The binder covers a patch of the target made up of a short helix, the loop leading out of it, and a neighbouring loop with an exposed phenylalanine, and it also reaches the C-terminal tail. The target is a dinitrogenase iron-molybdenum cofactor biosynthesis domain-containing protein from Eubacteriales, and the binder is an antibody Fv.

Target sequence: MKIAIPYADGLVFQHFNEASLFKIYTVDDFDILSSGLVTISQGTPAQTAESLREQGVNVVICGNIGVASLLNLQDAKIQVMGGAYGEADAQVESFLNGQLHFETKESRREQKDGESNGNVSACGSTQCF

Starting design: VH: QVQLQHSGGGLEQPGGSLRISCAASGFTQSSLMDSWVRQAPGKGLQWVSTIHLILGKTHYADSVRGRFTVSRDTSKNMVYLQMNSLRVEDTALYYCVKPLYDLEFWGQGTLVTVSS VL: DIQMTQSPATLSVSPGETVTLSCRASQSVNHYVAWYRHKAGQAPMILVSGASNRYSGAPARFSGSGYGTEFTLTITSLQSEDFAVYYCLQYYSKPYTFGQGTKVEVK

Modelled complex:
């Protein structure tokens, strides 16, 4: 399974519609096997979704996403988890652990700098569509 | 108020089968991962199994692997534990656990007794 | 499987005291440790996750710390409801494993 996150400087890049750099994680079972950065040329929401599908992406974890981008990702059979922020690697770990015992975003921010957790998830602590 | 309602516990013989279940009462969003935790009489807590909604992956404690199967009905926000080839050491109070947002919901548990 | 070893096994204390409970992992679990209070006749209650992040609804008198293999839970000004069994849990690696528990009882 592959998970893509719009990416900047270790963080979830918040504006999916403006993202060109993605971190793509290859996961098996509950473990991250590998990850790498991929540049996807900006274009229409359909072009972006097709590029991610061609990379073999099954899940997108992102911050803010527009309706057109969301619908095109769904049409490409890519599940979308919106409302994420902070460190990209931490979001993937939280997704894999189902956020069983921690608010990954809130926990890390309290260790570094006290920011509020604004994420509300239909599937847990991260919003899914 | 969200509450987790257990059902399906009871008495069974070694080698028998039971299915226990847990449902959220009051409407809530689906949890990304549901777990079963048990406590045998006079013992500590033991994590038993987990199911991930999106990955569709399951994981089990070594002592129950191959005998127990965890599953979900996402439309009803229910989690199940099918317990086959029951052993006396499976006698325990079984809790379901559903993490949601910055909260973690536990049921009050259902007792499974395995004895001849 | 990662073993979690709690100490002490039993702690006899008076209300109002400050206590520190310890949990040791058989290998590094980074910060992926949670602490639970389990009162007789009730479901376990999560207090701390991520080693040091107090959970919503957990009283402010609870604080956790640690990284790697050594973890502590501190309870300041111990209240009557704090006489219970406390468990640490690692959720770094499957299967997730609890410590054997520390019983905190009235002196």
């Amino acid at each position: 399974m592959k998970i893509a996150i719009p990416y900047a400087d270790g963080l979830v890049f918040q504006h999916f519609n403006e993202a060109s750099l993605f971190k793509i994680y290859t996961v098996d079972d509950f473990d991250i096997l590998s990850s790498g950065l991929v540049t996807i040329s900006q274009g229409t929401p359909a072009q972006t979704a097709e590029s991610l599908r061609e990379q073999g992406v099954n899940v997108v974890i992102c911050g803010n996403i527009g309706v057109a981008s969301l619908l095109n990702l769904q049409d490409a059979k890519i599940q979308v988890m919106g409302g994420a922020y902070g460190e990209a690697d931490a979001q993937v770990e939280s997704f894999l652990n189902g956020q069983l015992h921690f608010e990954t975003k809130e926990s890390r921010r309290e260790q570094k700098d006290g920011e509020s957790n604004g994420n509300v998830s239909a599937c847990g602590s991260t919003q899914c569509f | 108020q969200v509450q987790l309602q257990h059902s399906g516990g009871g008495l069974e013989q070694p080698g028998g089968s039971l299915r226990i279940s847990c449902a959220a009462s009051g409407f809530t969003q689906s949890s990304l991962m549901d777990s079963w935790v048990r406590q045998a009489p006079g013992k500590g807590l033991q994590w038993v199994s987990t199911i991930h909604l999106i990955l569709g992956k399951t994981h089990y404690a070594d002592s129950v692997r191959g005998r127990f199967t965890v599953s979900r009905d996402t439309s009803k926000n229910m989690v199940y534990l099918q317990m086959n080839s029951l052993r006396v050491e499976d006698t325990a109070l079984y809790y379901c656990v559903k993490p949601l947002y910055d909260l973690e919901f536990w049921g009050q548990g259902t007792l499974v007794t395995v004895s001849s | 499987d990662i073993q979690m070893t709690q100490s002490p096994a039993t702690l006899s204390v008076s209300p109002g005291e400050t206590v520190t409970l310890s949990c040791r992992a058989s290998q590094s679990v980074n910060h992926y440790v949670a602490w639970y209070r389990h009162k007789a006749g009730q479901a376990p209650m999560i207090l701390v996750s991520g080693a040091s992040n107090r959970y919503s609804g957990a009283p402010a008198r609870f604080s956790g710390s640690g990284y790697g293999t050594e973890f502590t839970l501190t309870i300041t000004s111990l209240q009557s409801e704090d006489f219970a069994v406390y468990y640490c849990l690692q959720y770094y690696s499957k299967p997730y494993t609890f410590g054997q528990g520390t019983k905190v009882e009235v002196k």

All structures and changes in binding here are computed by a model, not measured. Binder residues are marked HC (heavy chain) or LC (light chain) and numbered sequentially along each chain; unmarked residues belong to the target. Each trial is compared with the working design, the best so far.

Problem. Trial 1 makes HC P99R in CDR-H3 and LC Y91E in CDR-L3. What happens to computed binding?

Solution. It goes up. HC Pro99 only grazes Gly98 and Gln99, whereas arginine lies against them and donates a hydrogen bond to the backbone of Asn97. LC Tyr91 skims Asn97 and His101, while the glutamate hydrogen-bonds to Asn97 through its own backbone. The pose also shifts, and HC Tyr101 meets Phe102. Better polar pairing at the helix end plausibly helps, though neither mutation is tested alone. Both enter the working design.

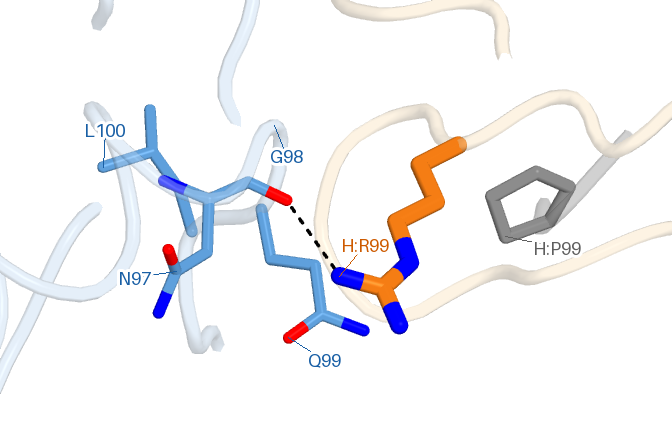
HC P99R beside Asn97, Gly98 and Gln99, with the old side chain gray, the new one orange and target residues blue. The close-ups each come from a single predicted structure, whose polar contacts are dashed; the description keeps to bonds found in a majority of the models.

Problem. Trial 2 makes HC H52Y and HC L55W, both in CDR-H2. How does the variant compare?

Solution. It comes out far behind in the prediction. HC His52 and HC Leu55 both rest on Phe30, Phe95 and Leu96; the histidine also hydrogen-bonds to the Phe95 backbone, and the leucine reaches Met1. The variant cannot be placed reliably, so its contacts are unknown, but larger rings may crowd this hydrophobic patch. Neither mutation is kept.

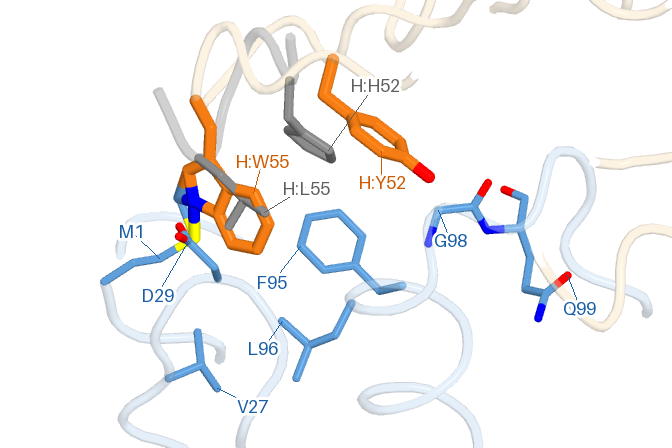
HC L55W and HC H52Y near Met1, Phe95 and Leu96.

Problem. Trial 3 pairs HC R99V with LC S56W in CDR-L2. What is the predicted effect?

Solution. The modelled interaction gets much weaker, and no dependable pose emerges. Valine's side chain cannot supply the hydrogen bond that HC Arg99 makes to Asn97, a likely cost. LC Ser56 has no lasting contact to lose, although tryptophan's bulk could interfere. The working design stays as it is.

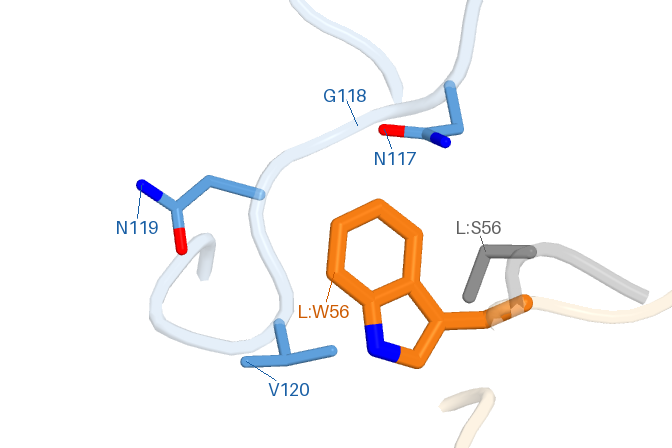
LC S56W near Asn117 through Val120, with the variant laid onto the earlier design's pose.

Problem. Trial 4 makes HC L100Y in CDR-H3 and LC Y55R in CDR-L2. Is the complex predicted to gain or lose stability?

Solution. The pair is predicted to stabilize it. HC Leu100 only brushes Gly98, while tyrosine settles against Phe129 in the tail. LC Tyr55 has no persistent contact, and arginine just reaches Gln99. Elsewhere, HC Tyr101 now lies against Gly82 and hydrogen-bonds to its backbone, and HC Asp102 meets Phe102. The gain may come from this reseating of CDR-H3 as much as from either new side chain. Both mutations are carried forward.

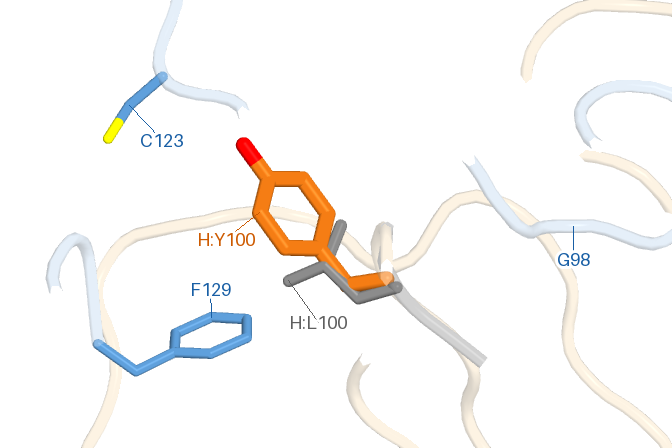
HC L100Y with Gly98, Cys123 and Phe129.

Problem. Trial 5 combines HC Q29I in CDR-H1, HC L103D in CDR-H3 and LC Y32K in CDR-L1. Where does it land?

Solution. It comes out ahead in the prediction. LC Tyr32 sits against Glu93; lysine keeps that contact and adds a salt bridge, suiting the acidic side chain. HC Gln29 touches Phe129 lightly and HC Leu103 more fully, but neither replacement holds onto the target. Meanwhile HC Leu32 gains Phe95 and LC Tyr96 gains Asn97. The charge pair is an appealing explanation, though it is not isolated. All three mutations join the working design.

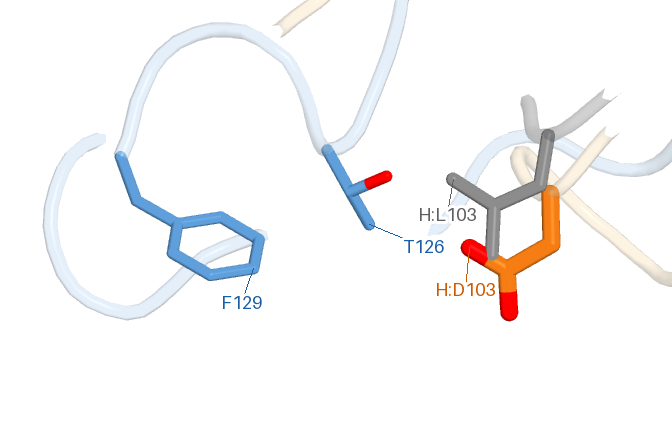
HC L103D near Thr126 and Phe129.

Problem. Trial 6 makes LC N30R in CDR-L1 and LC K94F in CDR-L3. Which way does computed binding move?

Solution. It goes down sharply, leaving the pose uncertain. LC Lys94 does double duty, lying against Phe30 and hydrogen-bonding to Asn97. Phenylalanine offers a nonpolar surface but no side-chain donor, which may be the trouble. LC Asn30 has no regular contact, so the arginine's role is unclear. Both are dropped.

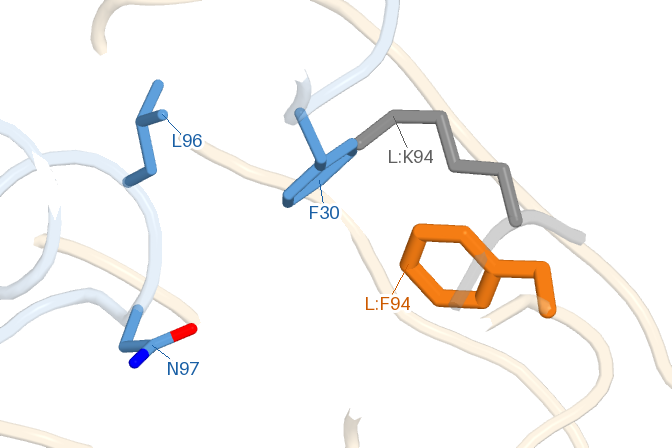
LC K94F with Phe30, Leu96 and Asn97.

Problem. Trial 7 makes HC L32N in CDR-H1, HC K57M in CDR-H2 and LC K94I. How does it fare?

Solution. These mutations are predicted to destabilize the complex severely, and the model finds no convincing placement. HC Leu32 nestles among Met81, Phe95, Gly98 and Gln99, a largely nonpolar spot that probably suits asparagine poorly. Methionine removes the positive charge of HC Lys57 beside Asp29 and Phe30, and isoleucine cannot reproduce the LC Lys94 hydrogen bond. Any of these could matter, and none is retained.

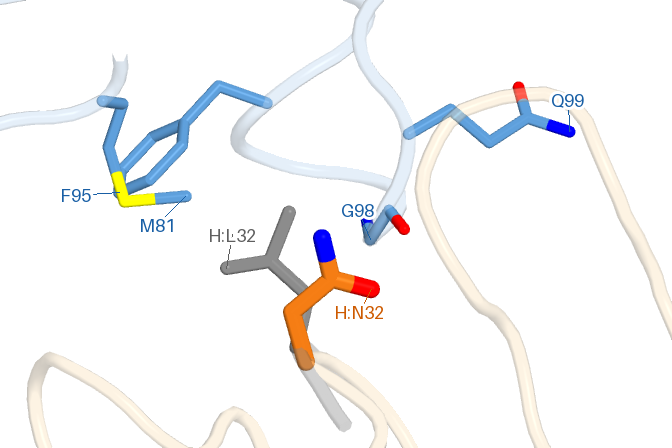
HC L32N among Met81, Phe95, Gly98 and Gln99, with the variant laid onto the earlier design's pose.

Problem. Trial 8 joins HC S30E in CDR-H1 with LC K94F. What does the model predict?

Solution. Computed binding drops steeply, with no trustworthy pose. HC Ser30 makes no sustained contact in the working design. Three variants lacking LC Lys94 now fall far behind with different partner mutations, which suggests that its grip on Phe30 and Asn97 matters. The pair is discarded.

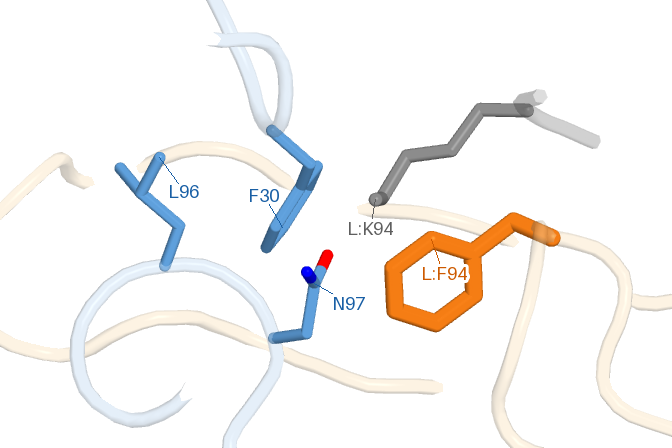
LC K94F beside Phe30, Leu96 and Asn97.

Problem. Trial 9 makes LC S56G in CDR-L2 and LC Y96F in CDR-L3. What becomes of the modelled interaction?

Solution. It gets weaker. Phenylalanine still lies against Asn97, but without the hydroxyl of LC Tyr96 the hydrogen bond to that residue disappears. Glycine gives up the faint touch of LC Ser56 on Gln127, and a contact gained between HC Arg99 and Gln99 does not make up the difference. The missing hydroxyl seems the likelier cause. The working design is unchanged.

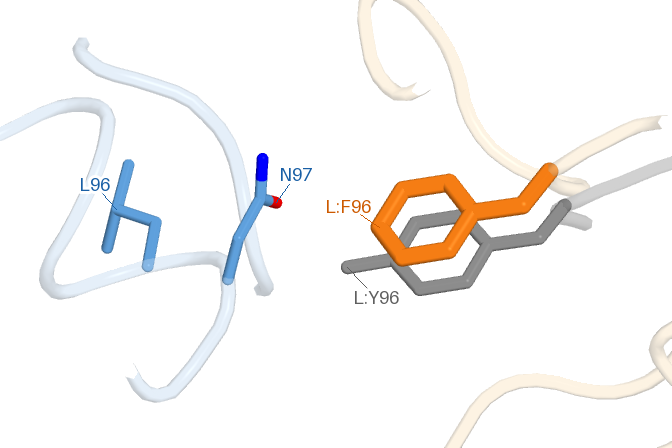
LC Y96F next to Leu96 and Asn97.

Problem. Trial 10 makes HC G56D in CDR-H2 and HC R99A. Does it come out ahead or behind?

Solution. The prediction puts it far behind and settles on no clear pose. Alanine cannot match the reach of HC Arg99 along Gly98 or its hydrogen bond to the Asn97 backbone. HC Gly56 has no steady partner on the target, but replacing a glycine may strain the loop. Neither mutation goes forward.

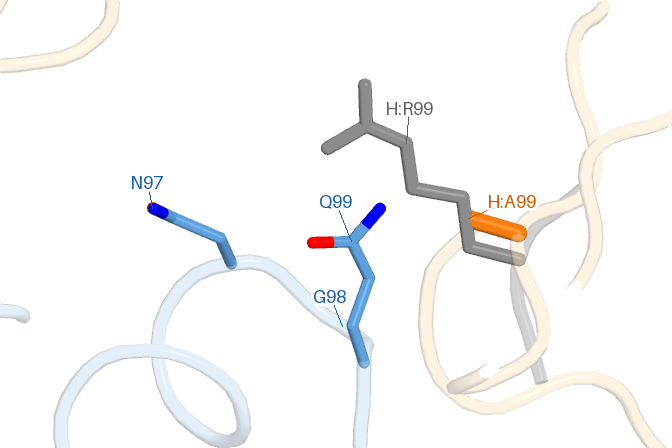
HC R99A near Asn97, Gly98 and Gln99, with the variant laid onto the earlier design's pose.

Problem. Trial 11 makes HC M33G in CDR-H1 and LC R55S. What follows for computed binding?

Solution. It goes far down, and the binder's position becomes doubtful. HC Met33 covers Asn97 and Gly98, so glycine probably leaves a gap and loosens the loop. LC Arg55 only skims Gln99, making it the less obvious suspect. Both mutations are set aside.

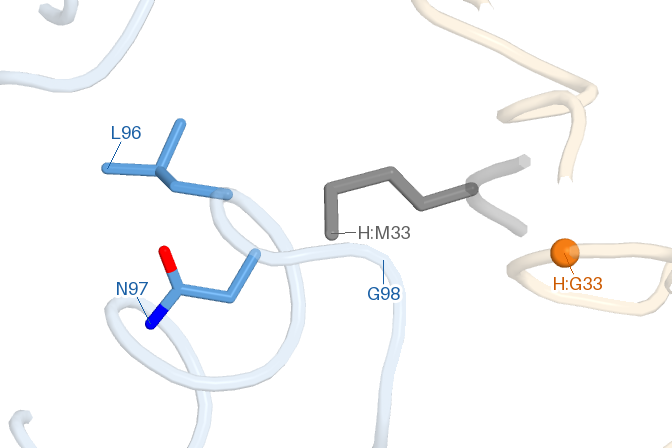
HC M33G beside Leu96, Asn97 and Gly98.

Problem. Trial 12 combines HC L55I, HC R99K and LC R55E. How does the prediction respond?

Solution. The modelled interaction becomes much weaker. Isoleucine at HC 55 keeps Leu96 but loses Met1, Phe30 and Phe95. Lysine at HC 99 rests on Gln99, losing Gly98 and the hydrogen bond to Asn97. Glutamate at LC 55 no longer reaches Gln99, while HC Tyr100 regains Phe129. The two HC swaps preserve hydrophobicity and charge, so their lost contacts suggest that shape matters too. None of the three is adopted.

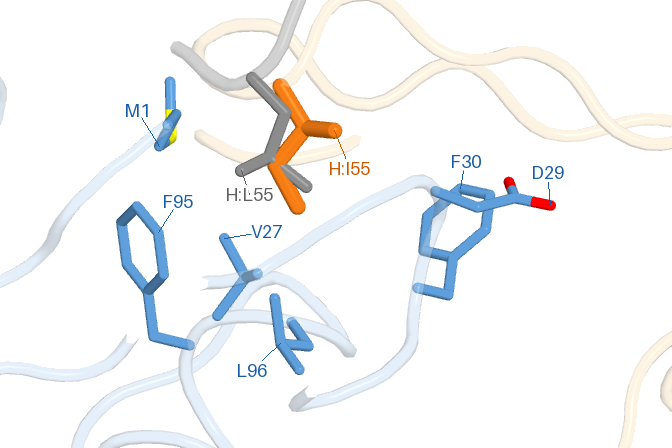
HC L55I with Met1, Phe30, Phe95 and Leu96.

Problem. Trial 13 makes HC I54S in CDR-H2 and HC Y101E in CDR-H3. What is expected for the complex?

Solution. The pair is predicted to destabilize it greatly, and no firm pose results. HC Ile54 leans on Gln79 and Phe95. HC Tyr101 fits against Met81, Gly82, Leu100 and Phe102 and hydrogen-bonds to the Gly82 backbone. A small polar residue and a charged one are probably poor substitutes on these mostly nonpolar surfaces. The working design keeps both original residues.

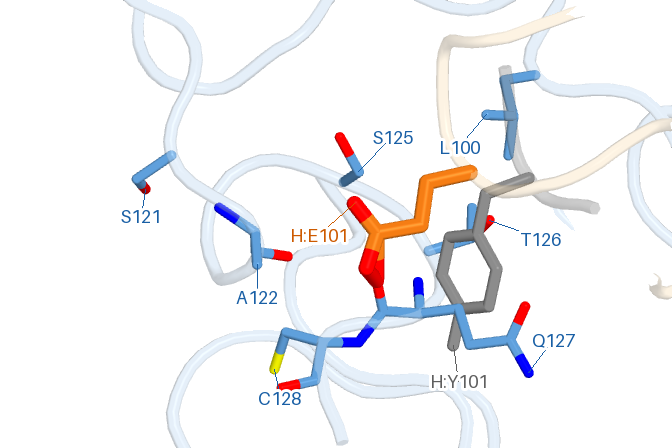
HC Y101E with Leu100 and tail residues including Ser125, Thr126 and Gln127.

Problem. Trial 14 pairs HC L55W with LC S56E. How does it compare with the working design?

Solution. Computed binding falls a long way, and the pose is unresolved. LC Ser56 merely brushes Gln127, whereas HC Leu55 fits among Met1, Phe30, Phe95 and Leu96. Together with the earlier tryptophan and isoleucine variants, this suggests a site suited to leucine's shape, although each carries other mutations. The pair is left out.

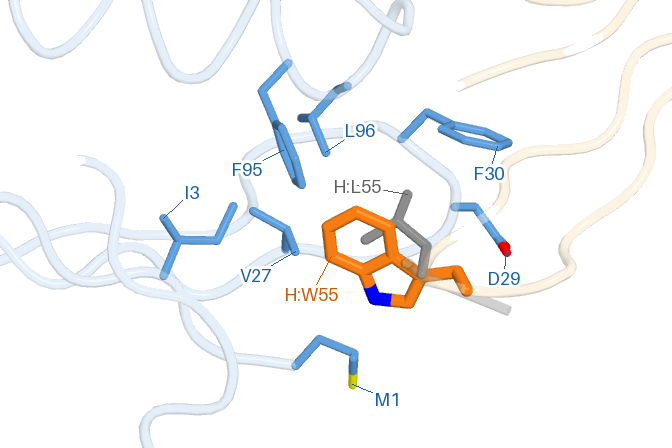
HC L55W among Met1, Phe30, Phe95 and Leu96.

Problem. Trial 15 makes HC H52M in CDR-H2 and HC E104N in CDR-H3. What is the computed outcome?

Solution. The variant comes out far behind in the prediction, without a credible pose. Methionine is hydrophobic but cannot replace the hydrogen bond from HC His52 to the Phe95 backbone. Since the tyrosine variant also loses, a compact polar ring may be what fits. HC Glu104 has only a glancing contact with Gln99. Neither mutation is kept.

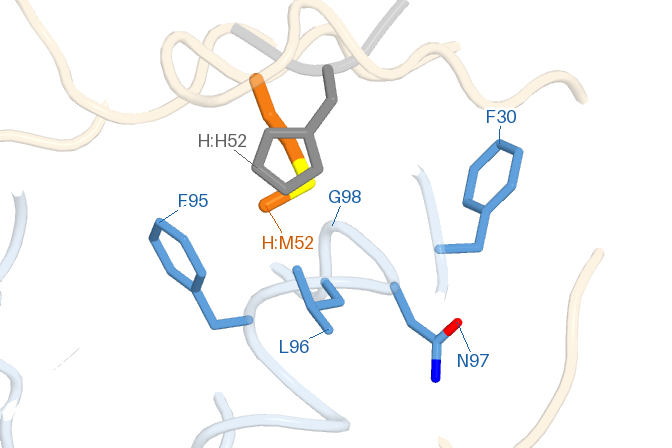
HC H52M beside Phe30, Phe95 and Leu96.

The best design overall comes from trial 5 and carries HC Q29I, P99R, L100Y and L103D with LC Y32K, Y55R and Y91E. It comes out far ahead of the start in the prediction, with a confidently modelled interface.

Final design: VH: QVQLQHSGGGLEQPGGSLRISCAASGFTISSLMDSWVRQAPGKGLQWVSTIHLILGKTHYADSVRGRFTVSRDTSKNMVYLQMNSLRVEDTALYYCVKRYYDDEFWGQGTLVTVSS VL: DIQMTQSPATLSVSPGETVTLSCRASQSVNHKVAWYRHKAGQAPMILVSGASNRRSGAPARFSGSGYGTEFTLTITSLQSEDFAVYYCLQEYSKPYTFGQGTKVEVK

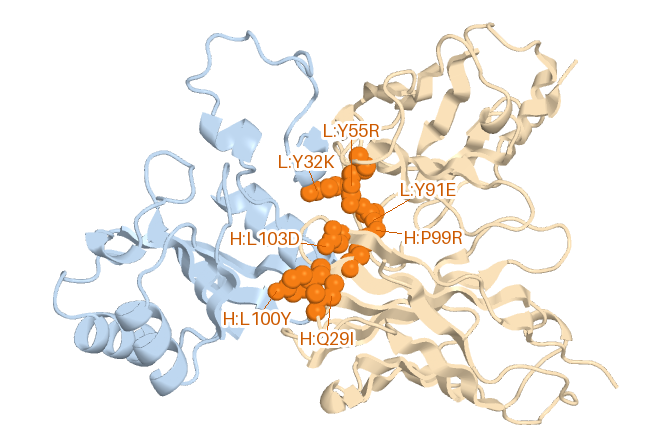
The whole final complex, with the target pale blue, the binder pale orange and side chains that differ from the start as orange spheres.

The predictions favor close nonpolar cover of the patch around Phe30, Phe95 and Leu96, supplied by HC Leu32, HC Ile54 and HC Leu55, with HC His52 adding a backbone hydrogen bond. Around Asn97 they favor hydrogen-bonding partners: the side chains of HC Arg99, LC Lys94 and LC Tyr96 and the backbone of LC Glu91, with HC Met33 filling the space alongside. They also favor an aromatic residue with a hydroxyl at HC 101, against Met81, Gly82, Leu100 and Phe102, and lysines at LC 32 and HC 57, near Glu93 and Asp29. Contact with Phe129 appears dispensable.

The changes to avoid, as far as the predictions go, are enlarging or reshaping HC 52 and HC 55, removing donors around Asn97, and making the nonpolar contact residues small or polar. Because every trial combines mutations, these preferences are inferences, best supported at HC 55, HC 99 and LC 94, where the pattern recurs most often.